# Mutating a nanobody against the arabinose 5-phosphate isomerase KpsF

Target, bacterial KpsF (possibly a single domain): MRLRDLMTRDLPSAAPDDTIGEAARKMVAGDVKALPVCAEGRLVGILTDWDVTRAVAASASPTTEPVARWMSEQPVAAPPDALLTDASELMAQYQIHHLPVVRDGMVEGMVHLDVDWNRLGEAGMPAPSFQSRI

Starting nanobody: QVQLQESGGGLVQAGGSLRLSCAASGSIAGINSAGWYRQAPGKQRELVAHSNSDGETTYADSVKGRFTISRDNAKNTVYLQMNSLKPEDTAVYYCNALIELLTGPLVLYWGQGTQVTVSS

This is the structural model for those sequences.
């Protein structure tokens, strides 16, 4: 099973100069908790709902604060040919819930991993418990 | 411990040339893709040039024909040759790259930026 076989395609993305409010609306409209941040389709960062929450907690204006100020600038990513099992281990190792799938810098999709390992009963898979994103 | 280090910026007269370098250091397997961006004061950061893993390149219209992105995979270094510079090219130039770590993941890194100033 490779990432291209199961990744979410046609997902919303943010531009670095989008406002935090616009990004939040994209998350709600798309029913997603993270947006890849792209410049002309190329990955430049990632913004999560937690990043939006941090901005609000810091009294950032949702109508003026840019995504670029709050995004993670060092996202971990994987190619479409990566195995799901390797990607799952990677996401557990980096304690992330959202993995951009990129080819030549272009975002082709996103993988979201459920992190309740105890309910899945899988031996050998670490349970992520991380609050901060990439 | 991976870092991208930019160099080669400076002051140049209009019509002149500069070559920017972006060297990746640390425990890396290689550079997957890389790009150059620029940001002038009060403006948004914009893509200037991008090189994918197979060497295909893309340029912003404003620099096409004047700038050339290239890379030396043996040195883990990305270059931007900037010719026929104009005052409107004045900006801080940033590189970024999707880096293959020795442990297997791709991680995006940004350089610190280098100032390019083109005087008339």
């Amino acid at each position: 099973m490779r990432l291209r076989d199961l990744m979410t395609r046609d997902l919303p993305s943010a531009a670095p100069d989008d406002t935090i409010g616009e990004a939040a609306r994209k998350m709600v409209a798309g029913d997603v908790k993270a947006l890849p941040v792209c410049a002309e389709g190329r990955l430049v960062g990632i913004l999560t709902d937690w990043d939006v929450t941090r901005a609000v907690a810091a009294s950032a204006s949702p109508t003026t604060e840019p995504v670029a100020r709050w995004m993670s600038e060092q996202p971990v990513a994987a190619p479409p040919d990566a195995l799901l099992t390797d990607a799952s281990e990677l996401m557990a190792q980096y304690q992330i819930h959202h993995l951009p799938v990129v080819r030549d810098g272009m975002v082709e999709g996103m993988v979201h991993l459920d992190v309740d390992w105890n309910r899945l009963g899988e031996a050998g898979m670490p349970a992520p418990s991380f609050q901060s994103r990439i | 411990q991976v870092q991208l280090q930019e160099s080669g910026g400076g002051l140049v007269q209009a019509g002149g040339s500069l070559r920017l370098s972006c060297a990746a250091s640390g425990s890396i397997a290689g550079i997957n893709s890389a790009g150059w961006y620029r940001q002038a004061p009060g403006k948004q950061r914009e893509l200037v040039a991008h090189s994918n893993s197979d060497g295909e390149t893309t340029y912003a219209d404003s620099v096409k024909g004047r700038f050339t992105i290239s890379r030396d995979n043996a040195k883990n270094t990305v270059y931007l040759q900037m010719n026929s510079l104009k005052p409107e090219d004045t900006a801080v130039y940033y590189c970024n790259a999707l880096i293959e770590l020795l442990t297997g993941p791709l991680v995006l890194y940004w350089g610190q930026g280098t100032q390019v100033t083109v005087s008339s």

The site centred on target strands carrying Arg42, Val44 and Ala77. The nanobody's CDR3 paired backbone to backbone with target Pro75 and Ala77 and reached the helical residues Leu90 and Tyr94, while CDR2 faced target Arg42 and Asp104.

All structures and binding effects here were predicted by computation, not measured in a laboratory. Numbering is sequential along each chain and follows no antibody scheme. Each step was made from, and compared with, the running best.

## 1. His50Glu and Leu98Thr

In CDR2, His50 hydrogen-bonded to target Arg42; in CDR3, Leu98 grazed target Val102 and Gly105. With both mutated, the design ranked far lower. No reliable pose emerged, so neither mutation could be singled out.

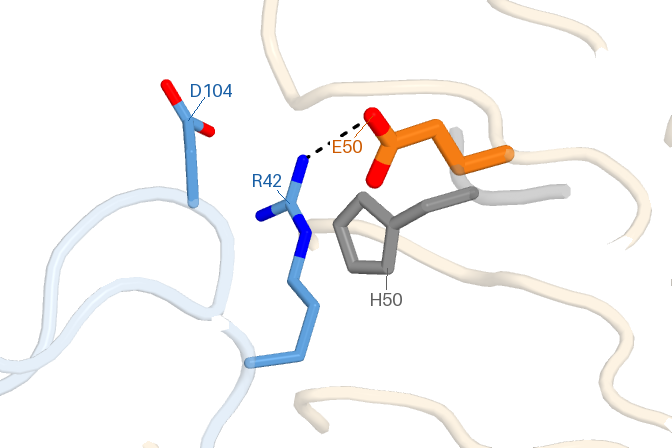
His50Glu near target Arg42 and Asp104, with the old side chain gray, the new one orange and target residues blue. Here and below, any dashes link polar atoms that lie close in one sampled model; the text goes by what most predictions agree on, which may be fewer bonds.

## 2. Thr103Gly and Leu106Phe

CDR3's Thr103 brushed target Tyr94, and Leu106 lay against target Ala77 and Ala78. Predicted binding was unchanged, and the pair was dropped. Gly103 made no lasting contact, while Phe106 kept the backbone bond to Ala77 and also reached target Pro79 and Val102, without net benefit.

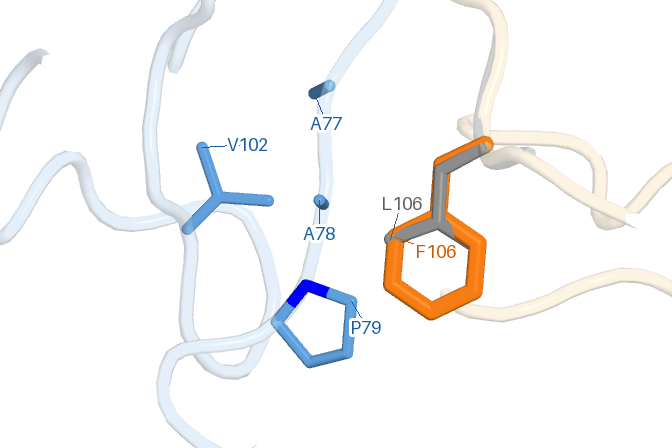
Leu106Phe beside target Ala77, Ala78, Pro79 and Val102.

## 3. Asn52Gly

Asn52 of CDR2 rested against target Asp104. The glycine variant ranked about the same and was not kept. Most of the contact disappeared, suggesting that it had contributed little.

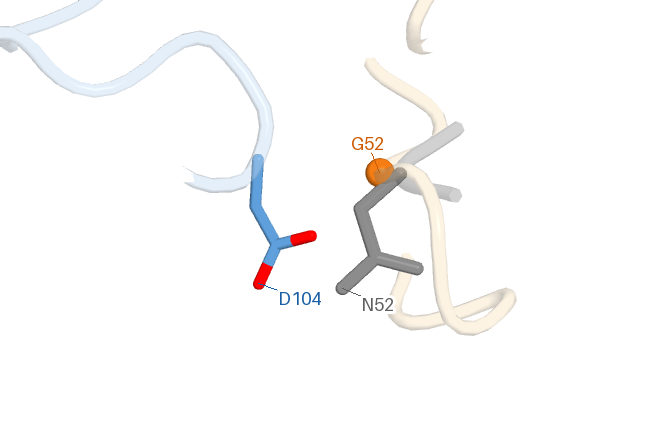
Asn52Gly beside target Asp104.

## 4. Pro105Ile

CDR3's Pro105 sat against target Leu90 and Tyr94. The predicted effect was neutral, so proline stayed. Isoleucine, also nonpolar, covered the same residues.

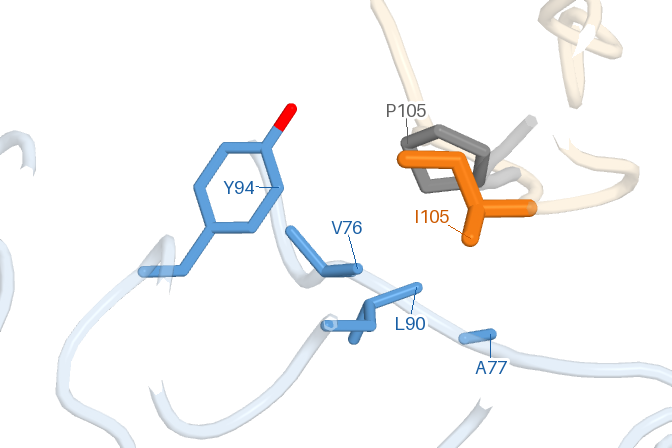
Pro105Ile near target Leu90 and Tyr94.

## 5. Thr58Ser and Thr103Arg

Thr58 in CDR2 hydrogen-bonded to target Arg42, and binder Thr103 skimmed target Tyr94. This design ranked higher and became the running best. Ser58 only grazed Arg42 and Arg103 had no stable partner, so the contacts did not explain the gain.

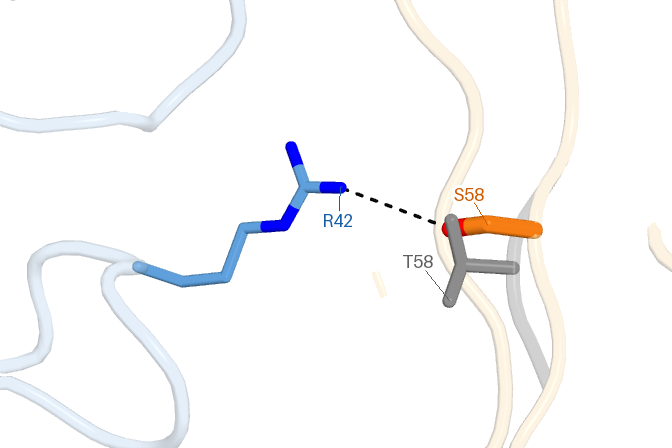
Thr58Ser beside target Arg42.

## 6. Gly104Ile

Gly104 in CDR3 had no consistent contact with the target. Isoleucine was predicted to improve binding and was carried forward. It packed against Asp86 on a target helix, and in this design binder Arg103 formed a salt bridge with the same aspartate. The branched side chain may have filled empty space or steadied the loop.

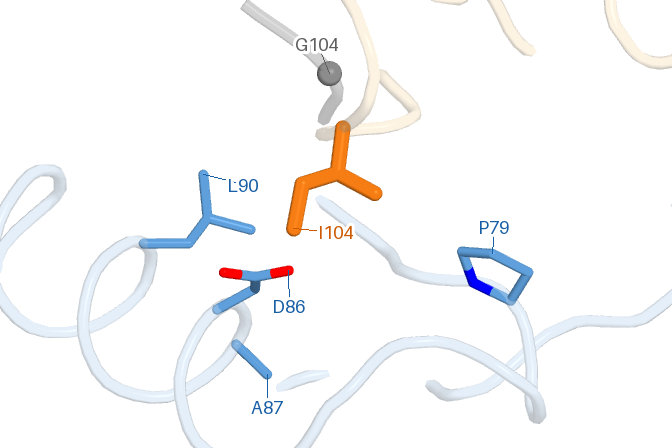
Gly104Ile among target Pro79, Asp86, Ala87 and Leu90.

## 7. Arg103Asn and Leu108His

Binder Arg103 paired with target Asp86. Further along CDR3, Leu108 pressed against target Val44 and Pro75 and shared a backbone hydrogen bond with the latter. Predicted binding was greatly reduced, and the nanobody could not be placed reliably. The lost charge, or a polar ring on a nonpolar patch, could have been responsible.

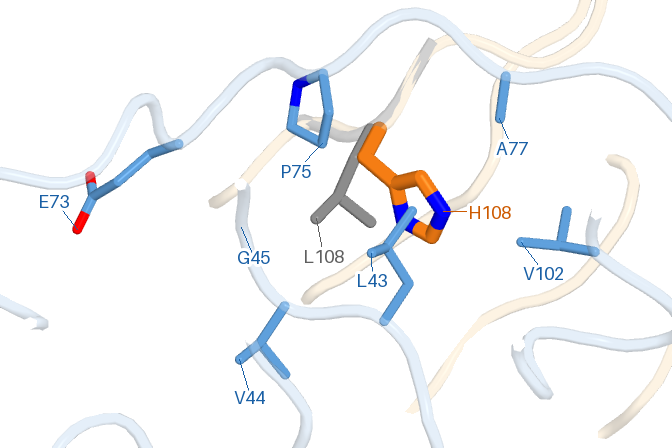
Leu108His, overlaid on the earlier design's pose, near target Val44 and Pro75.

## 8. Val107Leu

Val107 of CDR3 lightly touched target Gln74, Pro75 and Val76. The mutation had a strongly negative predicted effect. Leucine packed against Val76, which did not account for the loss. Possibly the β-branched valine better supported the extended backbone that its two neighbours used to pair with the target.

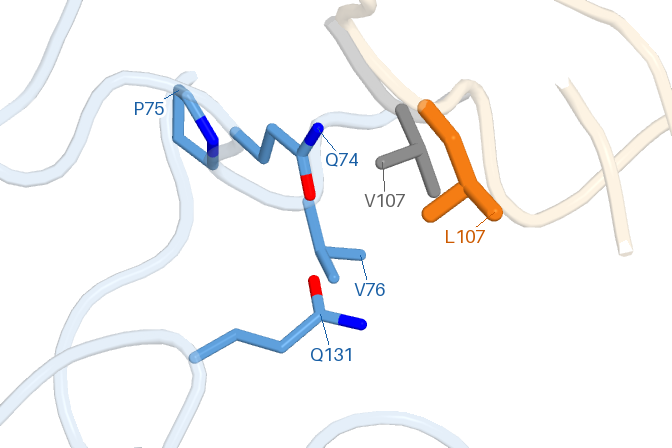
Val107Leu near target Gln74, Pro75 and Val76.

## 9. Arg103Thr

Binder Arg103, salt-bridged to target Asp86, was returned to threonine. The ranking hardly moved, and arginine was retained. The bridge vanished, as did framework Leu47's contact with target Glu40, so both seemed dispensable. This made Leu108His the likelier cause in step 7.

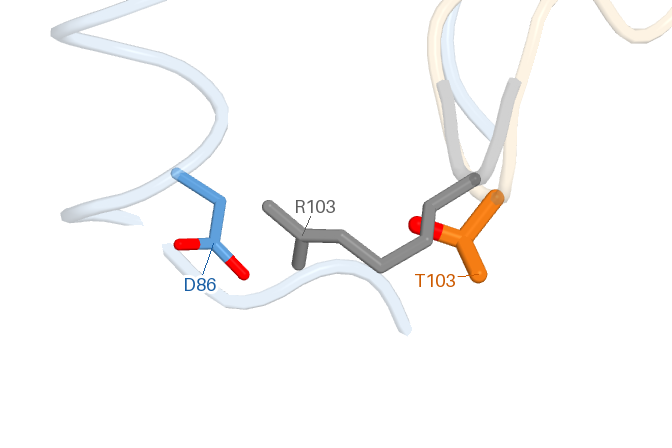
Arg103Thr beside target Asp86.

## 10. Arg103Leu and Leu108Ser

In CDR3, Arg103 bridged to target Asp86, and Leu108 covered target Val44 and Pro75. The double mutant ranked far lower and had no dependable pose. As in step 7, a polar residue at 108 was the probable cause, though that position was never mutated alone.

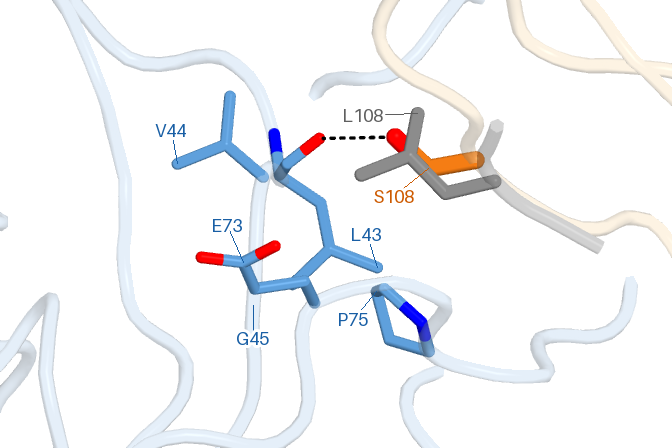
Leu108Ser near target Val44, Glu73 and Pro75.

## 11. Ser58Lys and Leu98Ile

In the running best, Ser58 hydrogen-bonded to target Arg42, and Leu98 brushed target Val102 and Gly105. The mutations were predicted to impair binding severely. Lys58 put a positive charge next to Arg42, and Ile98 grazed only Gly105. Repulsion was a plausible reason, but the change at 98 may have contributed.

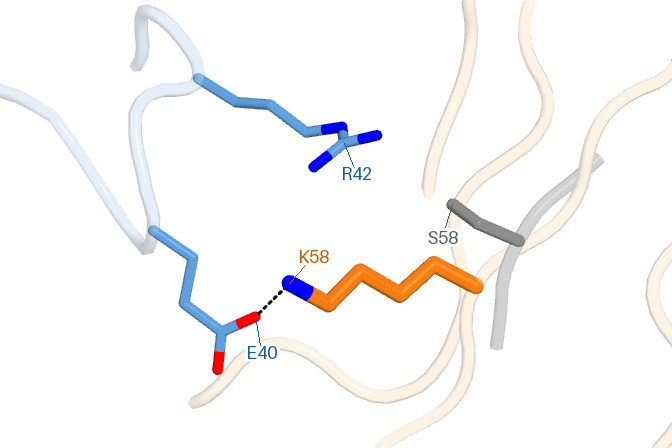
Ser58Lys near target Glu40 and Arg42.

## 12. Ser33Pro and Asn52Asp

Ser33 in CDR1 and Asn52 in CDR2 both leaned on target Asp104. Predicted binding was sharply reduced, with no trustworthy pose. Asp52 may have repelled the target's aspartate, or proline may have distorted CDR1.

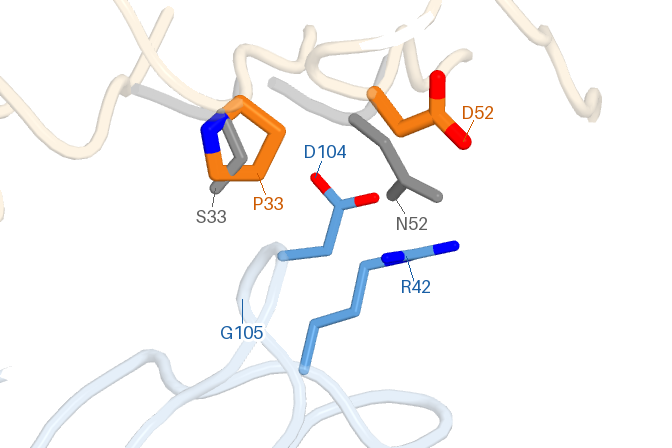
Ser33Pro and Asn52Asp near target Arg42, Asp104 and Gly105.

## 13. Leu102Ala and Pro105Leu

Within CDR3, Leu102 had no regular partner, and Pro105 by now packed only against target Leu90. The predicted effect was positive, and both mutations entered the running best. Leu105 reached target Tyr94 as well as Leu90, while Ala102 stayed free. Elsewhere, binder Leu98 settled against target Val102, and binder Asp54 approached the like-charged target Asp104. Better nonpolar packing may have helped, although isoleucine at 105 had made the same contacts in step 4 without a gain.

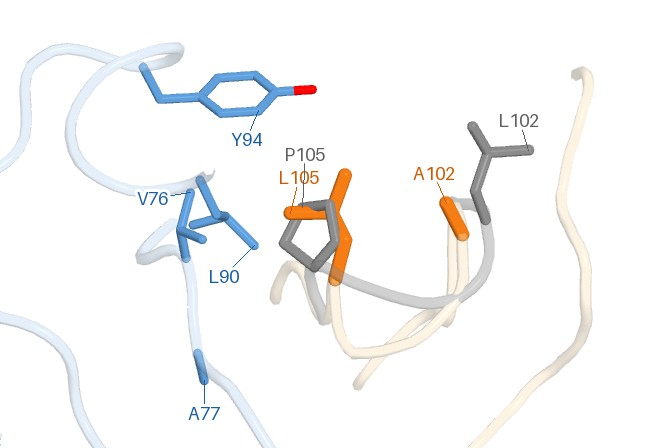
Pro105Leu and Leu102Ala, with target Val76, Ala77, Leu90 and Tyr94.

## 14. His50Tyr and Ser58Thr

Binder His50 lay against target Arg42 and hydrogen-bonded to it, while binder Ser58 now just skimmed it. The pair left predicted binding unchanged and was set aside. Thr58 likewise touched Arg42 lightly, and Tyr50 kept the packing without the hydrogen bond, which therefore looked unnecessary.

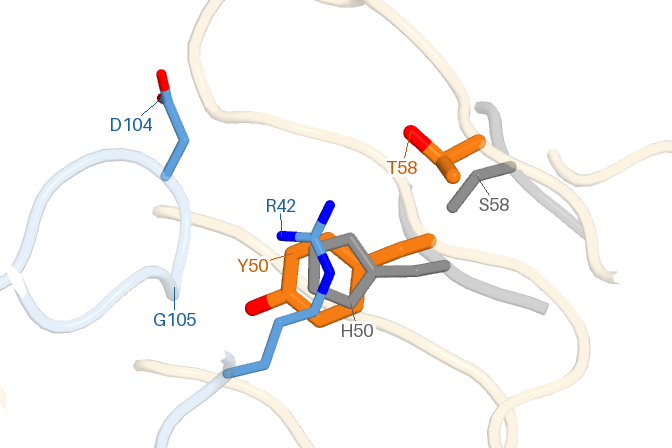
His50Tyr and Ser58Thr near target Arg42, Asp104 and Gly105.

## 15. Ser58Asn and Asn96Arg

Binder Ser58 grazed target Arg42, and Asn96, at the base of CDR3, grazed target Leu43 and Val44. The variant ranked much lower and found no convincing pose. A long, positive arginine may have crowded the interface near Arg42, but its effect was not isolated.

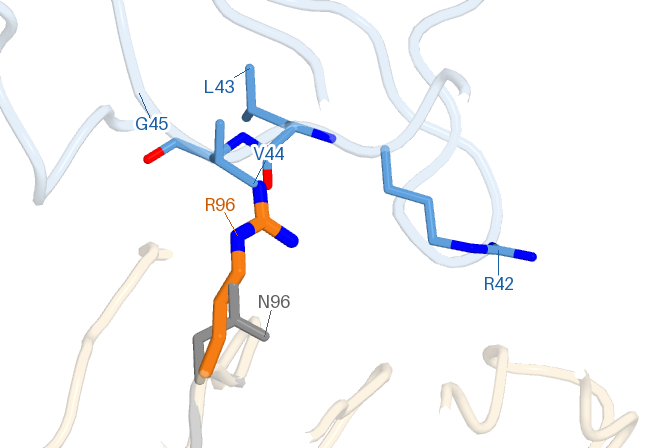
Asn96Arg, overlaid on the earlier design's pose, near target Arg42, Leu43 and Val44.

## 16. His50Phe and Asn52Gln

In CDR2, His50 held target Arg42 by packing and a hydrogen bond, and Asn52 met target Asp104. Predicted binding was improved, giving a new running best. Phe50 and Gln52 packed against those same partners. Arg42 lost its bond to position 50 but gained one from binder Ser58, plus contact with binder Leu47. Asp104 lost its contact with binder Ser33 and its backbone bond with binder Ser53. A snugger fit around Arg42 might explain the gain, though neither mutation could be credited alone.

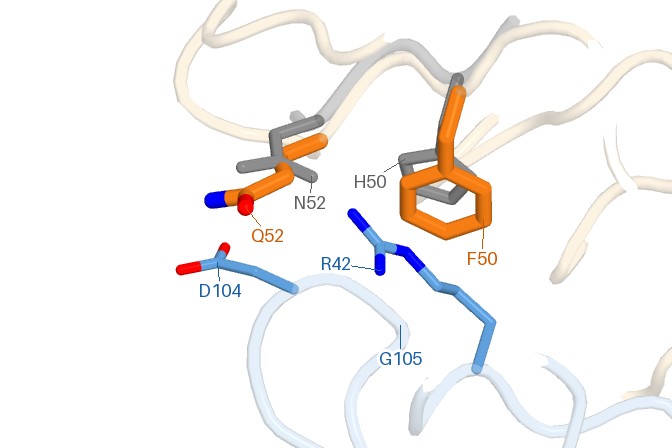
His50Phe and Asn52Gln near target Arg42, Asp104 and Gly105.

## 17. Ser58Asp and Ile104Val

Binder Ser58 hydrogen-bonded to target Arg42, and binder Ile104 now nestled among target Pro79, Ala82, Asp86 and Leu90. The predicted effect was large and negative. Asp58 formed a salt bridge with Arg42, but the shorter Val104 lost Pro79 and Leu90. That lost packing may have outweighed the bridge, or the new charge may itself have been costly to bury.

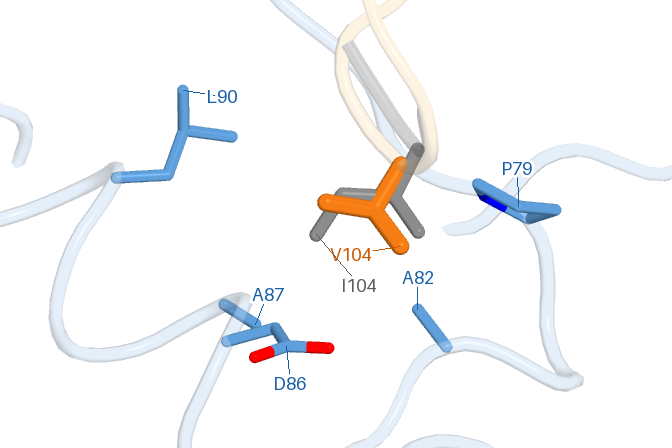
Ile104Val among target Pro79, Ala82, Asp86 and Leu90.

## 18. Phe50Asn

Binder Phe50 lay against target Arg42. With asparagine the design ranked about level, and phenylalanine stayed. Asn50 still packed against Arg42, which lost its contacts with binder Leu47 and Ser58, while binder Ser33 regained target Asp104. Neither the ring nor those extra contacts seemed essential, which weakened the explanation offered in step 16.

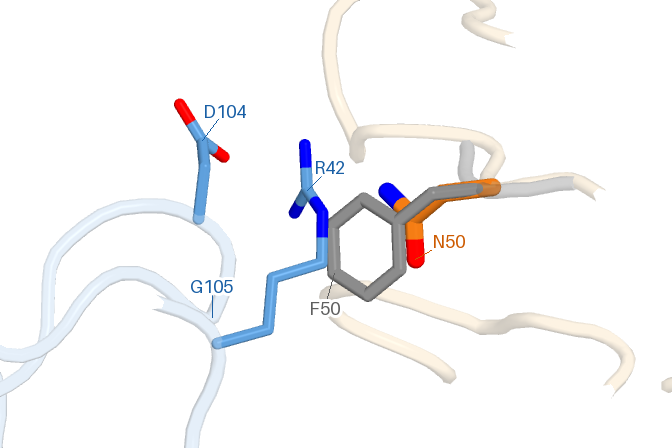
Phe50Asn near target Arg42, Asp104 and Gly105.

## The best design and what the predictions favored

The design from step 16 was best overall and ranked far higher than the start. It carried His50Phe, Asn52Gln, Thr58Ser, Leu102Ala, Thr103Arg, Gly104Ile and Pro105Leu, and its interface was predicted with confidence.

Final nanobody: QVQLQESGGGLVQAGGSLRLSCAASGSIAGINSAGWYRQAPGKQRELVAFSQSDGETSYADSVKGRFTISRDNAKNTVYLQMNSLKPEDTAVYYCNALIELARILLVLYWGQGTQVTVSS

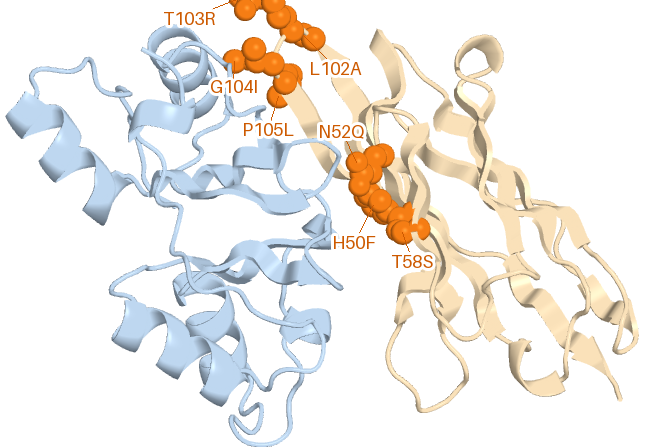
The final complex, with the target pale blue, the nanobody pale orange and side chains that differ from the start as orange spheres.

The predictions favored a nonpolar CDR3 stretch from 104 to 108. Ile104 and Leu105 covered the target surface around Leu90, Leu106 and Leu108 paired with the backbone of target Ala77 and Pro75, and valine suited the position between them. Framework Tyr37 and Trp110, never varied, joined Leu108 on target Val44.

CDR2 did best with uncharged residues at 50 and 52, facing target Arg42 and Asp104, and a small hydroxyl side chain at 58. Salt bridges brought no evident predicted benefit.

The clearest thing to avoid was leucine at binder position 107. Paired mutations also argued, less directly, against polar residues at 108, a shorter side chain at 104, β-branched residues at 98, proline at 33, and charges at 50, 52, 58 or 96.